# Mutational analysis of a nanobody interface with a HicB family protein

A cysteine, set in a helix and flanked by a tyrosine and a leucine from the binder, is the most distinctive residue of the site examined here. It belongs to the target, a predicted nuclease of the RNase H fold (HicB family) from Eubacteriales. The binder is a 125-residue nanobody. All structures and binding outcomes are computational estimates, and none has been measured.

Target sequence: MSVLRKQINKSLNSLPEDKLQIIYNHIKAIELSTPVTRRYNVLLEWNDDDDAGFTVTVPSLPGCISQGDTRDEALDNIKEAIECYLQANVIYGENIPDSDKYLGINWVEVTV

Starting nanobody sequence: QVQLVESGGGLVQAGGSLRLSCAASGRTRGIHTMGWFRQAPGKEREFVAAIIRSDGSTYYADSVKGRFTISRDNAKNTVYLQMNSLKPEDTAVYYCAAANSGYGENFGPNLFDYWGQGTQVTVSS

In silico complex, binder last:
Amino acid sequence: MSVLRKQINKSLNSLPEDKLQIIYNHIKAIELSTPVTRRYNVLLEWNDDDDAGFTVTVPSLPGCISQGDTRDEALDNIKEAIECYLQANVIYGENIPDSDKYLGINWVEVTV
Amino acid sequence: QVQLVESGGGLVQAGGSLRLSCAASGRTRGIHTMGWFRQAPGKEREFVAAIIRSDGSTYYADSVKGRFTISRDNAKNTVYLQMNSLKPEDTAVYYCAAANSGYGENFGPNLFDYWGQGTQVTVSS
């Protein structure tokens, strides 16, 4: 049993029945809510040194980084890293950052 | 697939020093963080120190700050833990660990992907 779960249980033991009903209603509302999908922009960078591959970072989540041999592998890996990063934020009681606004990055070719 | 091999454990008297080494082999280019954990009998595995492969930044548990130093070789595939001023409370199995991803300054054991077999450090009074 987690430390937080033990702390919640201890607090509940000291509450009168009418306040327990209020807490129960909030719990049921949380259980019925639809999970919110969040979106974060990622930056993929190809490294062509001895360890060729993609490095992927998340600008809105400082320190969240992963790698992959292919674009698909790197995207799968950063998805898992983001999930772990955000779970750590929840454990420490911090807010999960809002979704990013979409950014489009493209290149164009020119001949000079 | 990364393999980690620790060395340097042993028996030492209180106040003494030991240097642990961990050599990584296999697909090491994907490693973002290497570090050390320890587990004393009857306790959970706890974070000791970490080093970020790309920039060499280091992080330490409060219980070892000022006494332990993590470092690496130039090839970035071997990390060292210099343990000075050892106390009986430092007695544990020390594990090398590596992670493919970074999670800011979060170093929970569940965030590490590869583990060595461990090396015993015993500090006698």
């Amino acid at each position: 049993m987690s430390v937080l779960r033990k702390q919640i249980n201890k607090s509940l033991n000291s509450l009168p029945e009418d306040k327990l009903q209020i807490i129960y209603n909030h719990i049921k509302a949380i259980e019925l809510s639809t999970p919110v999908t969040r979106r974060y922009n990622v930056l993929l960078e190809w490294n062509d040194d001895d360890d060729a591959g993609f490095t992927v970072t998340v600008p809105s989540l400082p320190g969240c980084i992963s790698q992959g041999d292919t674009r698909d592998e790197a995207l799968d890996n950063i998805k898992e890293a983001i999930e772990c990063y955000l779970q750590a934020n929840v454990i420490y009681g911090e807010n999960i950052p809002d979704s990013d606004k979409y950014l489009g990055i493209n290149w164009v070719e020119v001949t000079v | 697939q990364v393999q980690l091999v620790e060395s340097g454990g042993g028996l030492v008297q209180a106040g003494g020093s030991l240097r642990l080494s961990c050599a990584a082999s296999g697909r090491t280019r994907g490693i973002h963080t290497m570090g050390w954990f320890r587990q004393a009998p009857g306790k959970e595995r706890e974070f000791v120190a970490a080093i970020i492969r790309s920039d060499g930044s280091t992080y330490y548990a409060d219980s070892v700050k000022g006494r332990f130093t993590i470092s690496r070789d130039n090839a970035k595939n071997t990390v060292y833990l210099q343990m000075n001023s050892l106390k009986p409370e430092d007695t544990a199995v020390y594990y090398c660990a590596a992670a493919n991803s970074g999670y800011g300054e979060n170093f929970g054991p569940n965030l590490f992907d590869y583990w060595g077999q461990g090396t015993q450090v015993t500090v006698s009074s």

Numbering runs sequentially along each chain and follows no antibody scheme. In the starting model, CDR1 residue R27 forms a salt bridge with target D69, while R29 and H32 rest against target D51 and I65, respectively. CDR3 follows a target strand and its adjoining loop: S101 hydrogen-bonds to target S66, and the backbones of G102 and G104 pair with those of target I65 and G63. Nanobody Y103 and L111 meet the helical cysteine, C84, and Y103 also reaches target A81. Each mutant is built from and compared with the baseline, the best design so far.

## 1. R29D and S101L

Combining R29D in CDR1 with S101L in CDR3 is predicted to weaken binding. The mutant has no reliable pose, so its contacts are unknown. An aspartate may be repelled by target D51, where the arginine rests, and a leucine side chain cannot reproduce the serine's hydrogen bond to target S66.

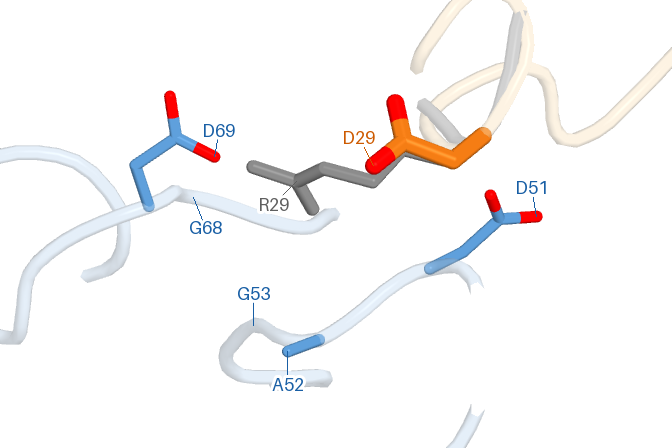
R29D overlaid on the baseline pose near target D51 and D69, with the old side chain gray, the new one orange and target residues blue. In every panel, a dashed line is a polar contact in that particular model; the description keeps to bonds found in a majority of the models.

## 2. R27M and S101I

The mutant carrying R27M in CDR1 and S101I ranks lower and cannot be placed with confidence. Methionine lacks the charge for the salt bridge to target D69, and isoleucine has no hydroxyl to offer target S66. Either loss could be responsible.

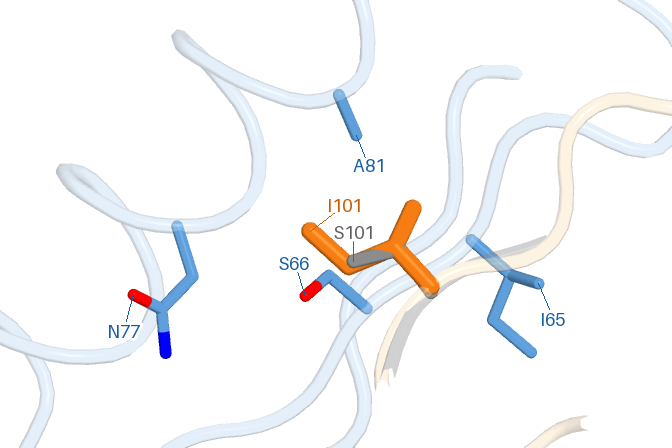
S101I overlaid on the baseline pose, with target I65, S66, N77 and A81.

## 3. G104I and L111D

Together, the CDR3 mutations G104I and L111D are predicted to destabilize the complex. No dependable pose emerges. A branched residue may disturb the backbone geometry that lets G104 bond to target G63, while aspartate puts a charge where leucine makes nonpolar contact with target C84.

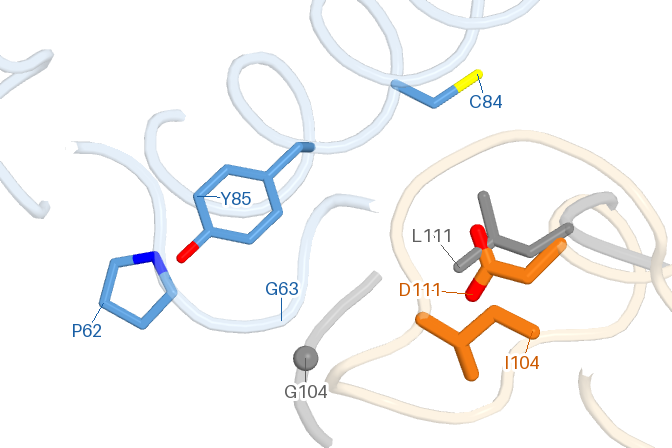
G104I and L111D overlaid on the baseline pose, with target P62, G63, C84 and Y85.

## 4. R29N and N100S

With R29N in CDR1 and N100S in CDR3, the nanobody underperforms in silico. In the baseline, R29 lies against target D51 and N100 only grazes target S66 and Q67. Both side chains become shorter, but the mutant's placement is too uncertain to reveal a cause. The starting design remains the baseline.

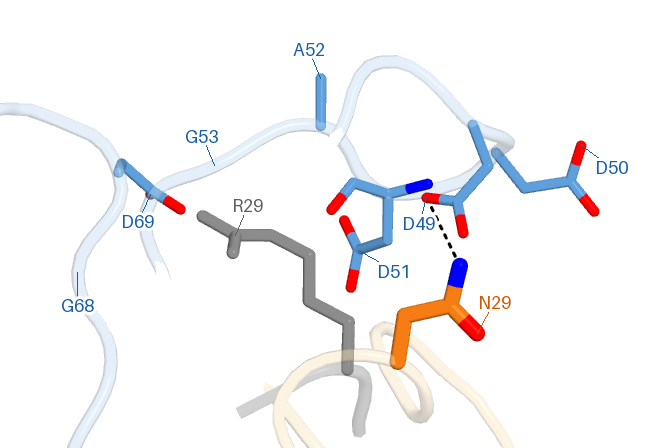
R29N beside target D49, D50, D51 and D69.

## 5. G30R and H32Y

The CDR1 pair G30R and H32Y is predicted to strengthen binding. Whereas glycine scarcely reaches target Q67, R30 forms salt bridges with target D51 and D69 and hydrogen-bonds to the backbone of target D51 and A52. It also lies against target D51 and Q67, bonding to the latter through its own backbone. Y32 covers target I65 as histidine does.

A long, positive side chain spanning two acidic loops is the likeliest explanation, although the mutations are not tested separately. Both enter the baseline.

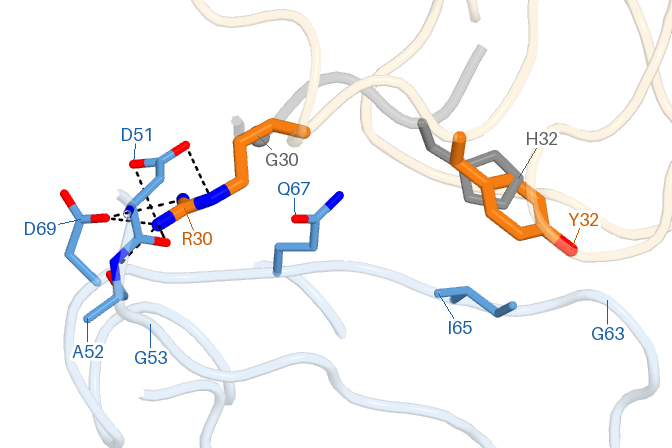
G30R and H32Y with target D51, A52, I65, Q67 and D69.

## 6. Y103I and N106D

Introducing Y103I and N106D into CDR3 leaves the ranking essentially unchanged. Isoleucine keeps the tyrosine's contacts with target A81 and C84 and adds target Y85, but loses a backbone hydrogen bond to target G63. N106 rests on target A88, whereas D106 merely brushes target A88 and Y92.

Elsewhere, nanobody R27 and R30 lose their salt bridges to target D51, while R27 gains one to target E73 and nanobody N110 bonds to target Q87. Gains and losses may cancel, and neither mutation is kept.

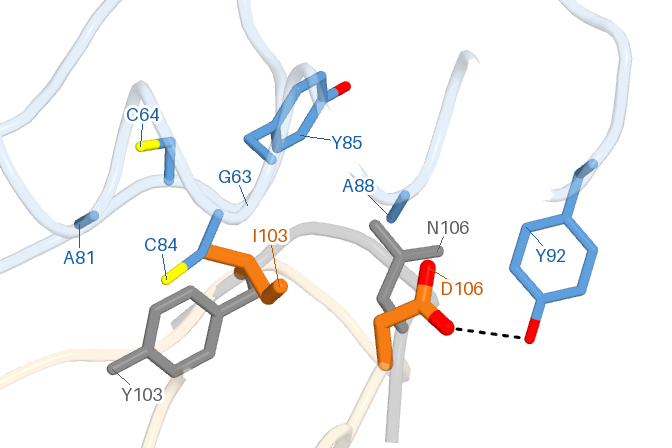
Y103I and N106D with target G63, A81, C84, Y85, A88 and Y92.

## 7. R29S and Y32K

The CDR1 mutant bearing R29S and Y32K outperforms the baseline in silico. Serine gives up the arginine's salt bridge with target D49 but hydrogen-bonds to target D51. Lysine preserves the contact with target I65, extends it to Q67 and adds a hydrogen bond to target T55. Nearby, nanobody R30 now bonds to target Q67 through its side chain, and N106 gains a bond to the backbone of target C84.

Lysine plausibly suits these strands because it pairs a nonpolar stem with a polar tip, though either mutation could supply the gain. Both are carried forward.

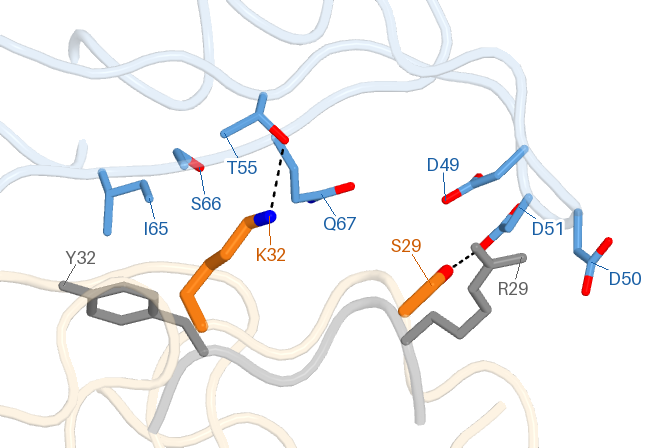
R29S and Y32K with target D49, D51, T55, I65 and Q67.

## 8. K32N and S101P

Pairing K32N with S101P is predicted to weaken binding greatly, and no trustworthy pose results. Asparagine is probably too short to span target T55, I65 and Q67 as lysine does. Proline removes the hydroxyl facing target S66 and may distort CDR3 where it follows the target strand.

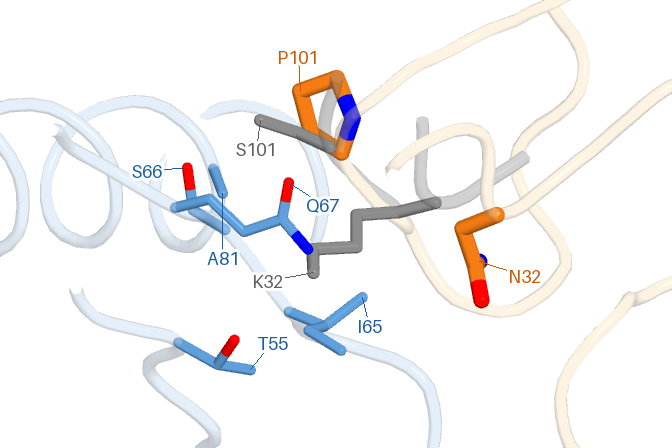
K32N and S101P with target T55, I65, S66 and Q67.

## 9. R30F and N100Y

The combination of R30F and N100Y ranks far lower. Phenylalanine lies against target D51, G53 and Q67, but makes none of the arginine's salt bridges or hydrogen bonds. Y100 touches target Q67, as the asparagine does. The contacts point to position 30, where bulk seems a poor substitute for charge, but a cost from the tyrosine cannot be excluded.

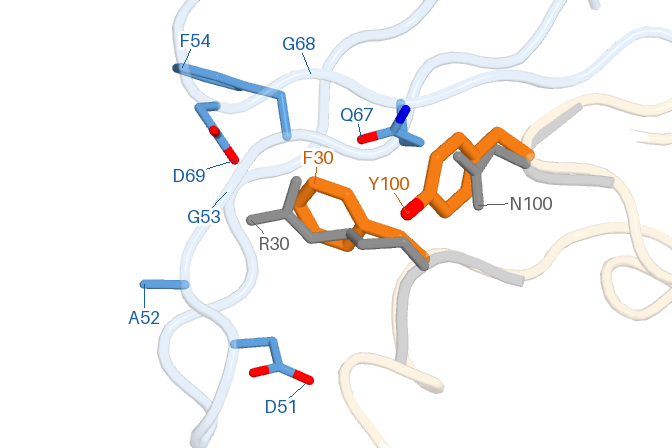
R30F and N100Y with target D51, G53, Q67 and D69.

## 10. S54G

The single CDR2 mutation S54G is predicted to stabilize the complex. Serine and glycine alike make only marginal contact with target I65, and the gains appear elsewhere. Nanobody K32 now meets target S66, I52 settles against target G63, and Y103 makes a backbone hydrogen bond with that same glycine. Removing the side chain may let CDR2 and its neighbouring loops sit more closely on the target. S54G joins the baseline.

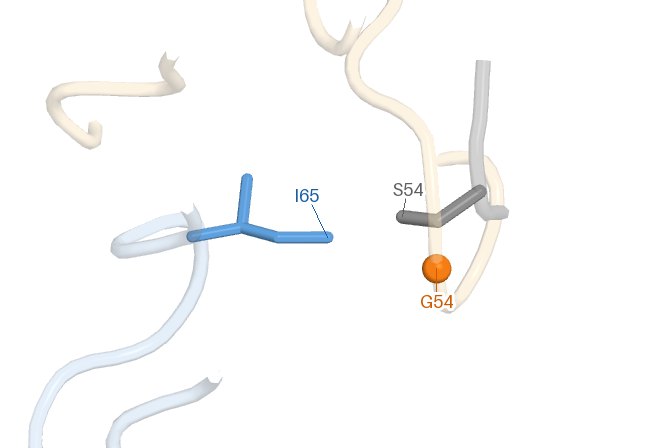
S54G beside target I65.

## 11. R30T and L111I

A nanobody with R30T and L111I is predicted to bind far worse, and its position on the target is unresolved. Threonine has neither the reach nor the charge to bridge target D51 and D69. The isoleucine is a more conservative change, although its different branching could disturb the packing against target C84.

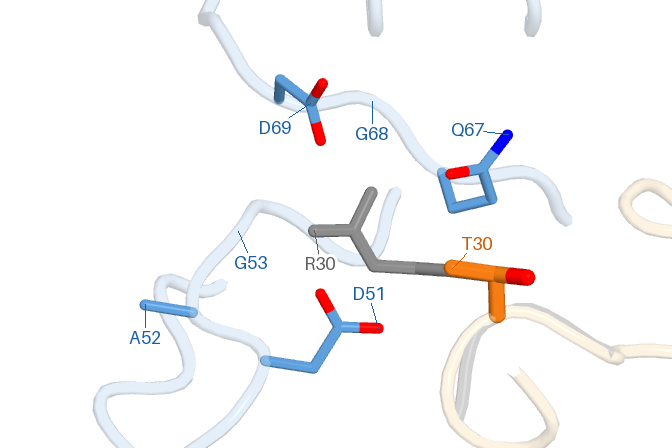
R30T overlaid on the baseline pose, with target D51, A52, Q67 and D69.

## 12. I52D and Y103H

I52D in CDR2, together with Y103H in CDR3, is predicted to destabilize the complex severely. In the baseline, I52 lies against target G63, while Y103 bonds to that residue's backbone and covers target A81 and C84. More polar side chains may suit these nonpolar contacts poorly, but there is no reliable pose to confirm this.

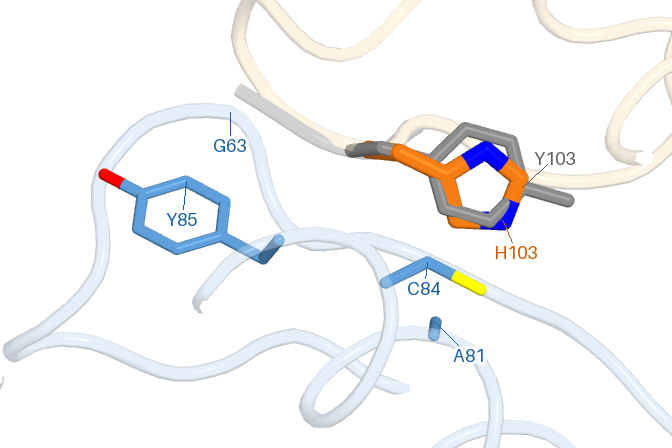
Y103H with target G63, A81, C84 and Y85.

## 13. S101N

On its own, S101N ranks lower than the baseline. Asparagine still touches target S66 but loses the hydrogen bond to it, and nanobody K32 also loses contact with S66. This mutant isolates position 101 and suggests that polarity is insufficient there: the short serine appears to hold its hydroxyl at a distance that the longer amide cannot match.

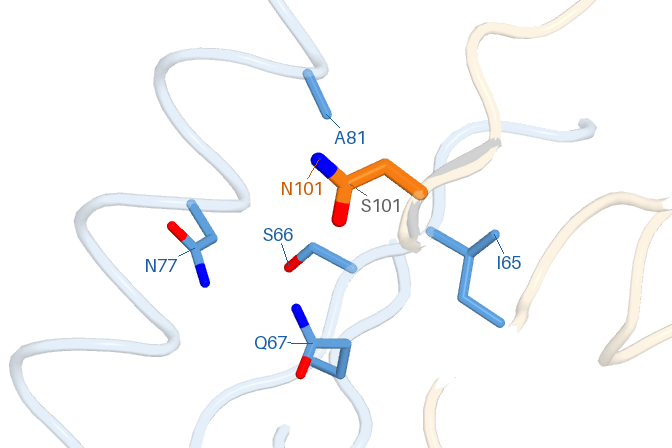
S101N with target I65, S66, Q67, N77 and A81.

## 14. G54D and S101E

The mutant with G54D and S101E underperforms by a wide margin in silico and yields no credible pose. Aspartate removes the CDR2 glycine favored in mutant 10, and glutamate places a long, charged group where serine bonds to target S66. Added negative charge may also be unfavorable near an already acidic surface.

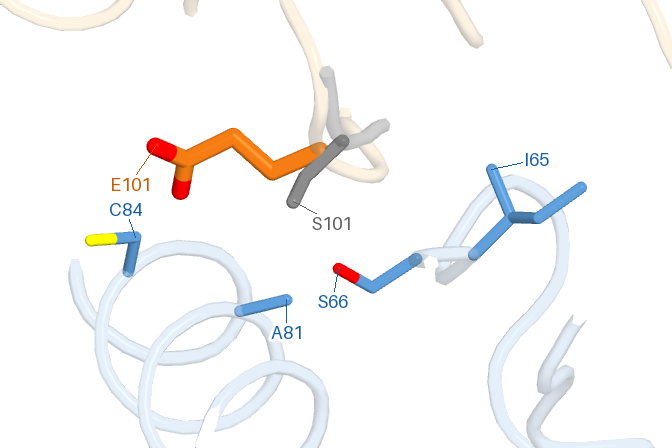
S101E overlaid on the baseline pose, with target I65, S66, A81 and C84.

## 15. S101G and G102N

The adjacent CDR3 mutations S101G and G102N are predicted to weaken binding sharply. The new contacts cannot be assigned with confidence. Glycine lacks the hydroxyl that serves target S66, and a side chain at position 102 may obstruct the close backbone pairing with target I65.

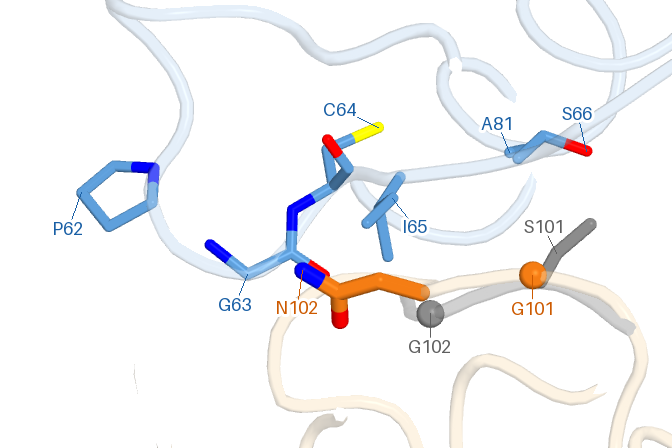
S101G and G102N overlaid on the baseline pose, with target G63, C64, I65 and S66.

## 16. R30N and Y103T

With R30N and Y103T, the design ranks far lower and has no well-defined pose. Asparagine cannot form the salt bridges to target D51 and D69, and threonine offers target A81 and C84 much less surface than tyrosine. The mutant may therefore loosen its hold on the acidic loops and the helix at once.

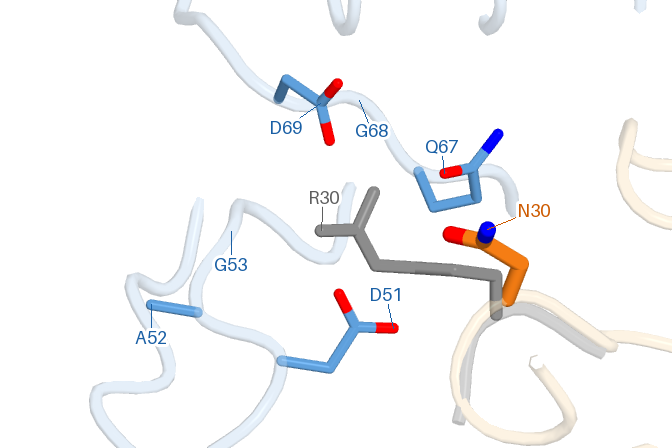
R30N overlaid on the baseline pose, with target D51, A52, Q67 and D69.

## 17. R30E and G102R

Combining R30E with G102R is predicted to destabilize the complex greatly. Although the arrangement of the chains is uncertain, glutamate would presumably be repelled by target D51 and D69, the partners of the arginine it replaces. A bulky residue at position 102 could also push the CDR3 backbone away from target I65.

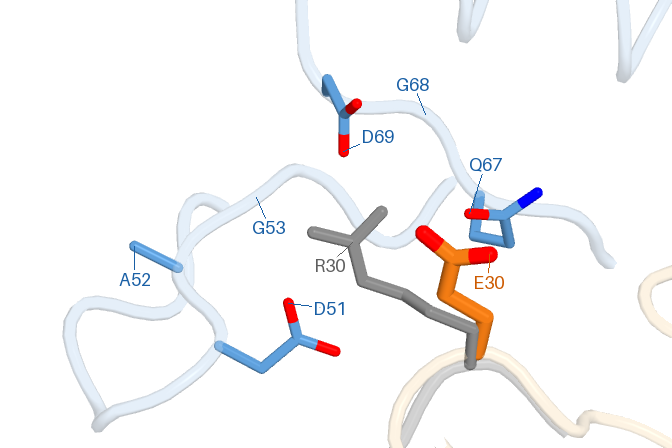
R30E overlaid on the baseline pose, with target D51, Q67, G68 and D69.

## 18. S29R and R30F

The CDR1 mutant with S29R and R30F is predicted to bind worse. R29 regains the salt bridge to target D49 at the expense of the serine's hydrogen bond to target D51. F30 rests on target G53, Q67 and D69 without the arginine's polar bonds, and nanobody R27 no longer packs against target D51. An arginine at position 29 apparently cannot stand in for one at position 30.

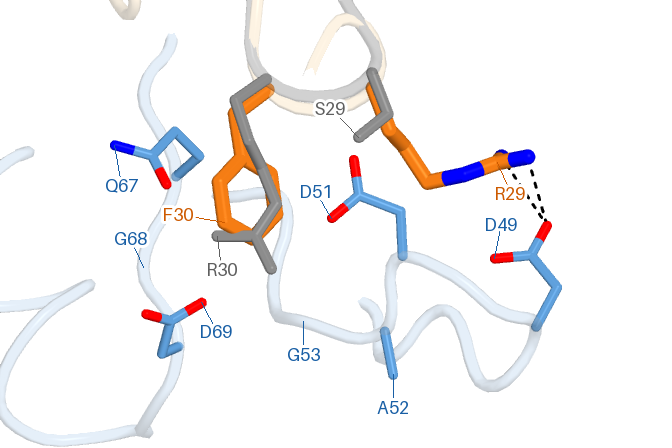
S29R and R30F with target D49, D51, G53, Q67 and D69.

## 19. S29R and S101M

Pairing S29R with S101M gives a design that underperforms in silico. R29 again trades the hydrogen bond to target D51 for a salt bridge to target D49. Methionine touches target S66 and N77 but lacks the serine's hydrogen bond. Nanobody R27, K32 and L111 also lose packing against target D51, S66 and C84, respectively, suggesting that the larger side chains shift the wider interface.

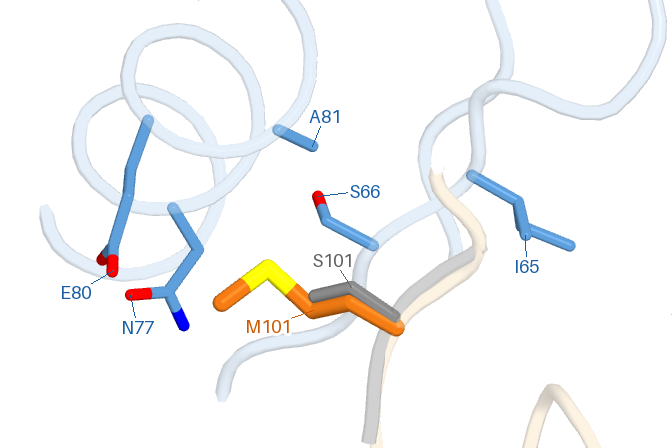
S101M with target I65, S66, N77, E80 and A81.

## The preferred design and the requirements of the site

The best design overall is mutant 10, which differs from the start by R29S, G30R, H32K and S54G. It ranks far higher than the starting nanobody, and its interface is predicted with moderate confidence.

Final nanobody sequence: QVQLVESGGGLVQAGGSLRLSCAASGRTSRIKTMGWFRQAPGKEREFVAAIIRGDGSTYYADSVKGRFTISRDNAKNTVYLQMNSLKPEDTAVYYCAAANSGYGENFGPNLFDYWGQGTQVTVSS

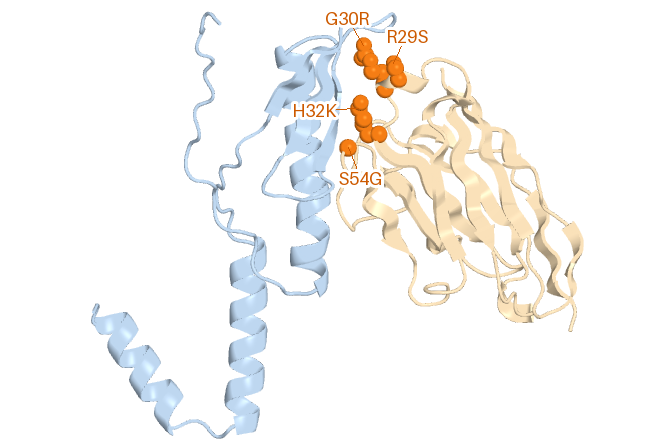
The whole final complex, with the target pale blue, the nanobody pale orange and the side chains that differ from the start as orange spheres.

At the target's acidic loops, the predictions favor long, positive side chains in CDR1. Nanobody R27 and R30 both pair with target D51 and D69, and every mutant that replaces R30 ranks lower, though each carries a second mutation. Serine at position 29 and lysine at 32 are favored as a pair, bonding to target D51 and T55.

Along the target strand, the predictions favor small residues: S101 for its hydrogen bond to target S66, and G102 and G104 for backbone pairing with target I65 and G63. In CDR2, I52 rests on target G63, and glycine at position 54 appears to help indirectly. Only the preferences at 54 and 101 are supported by single mutations.

At the helix around target C84, the predictions favor hydrophobic bulk at nanobody positions 103 and 111, although mutant 6 suggests that 103 need not be aromatic. They argue against small or polar replacements at this helix, loss of the positive charge at position 30, replacement of S101, and side chains on the CDR3 glycines that pair with the target backbone.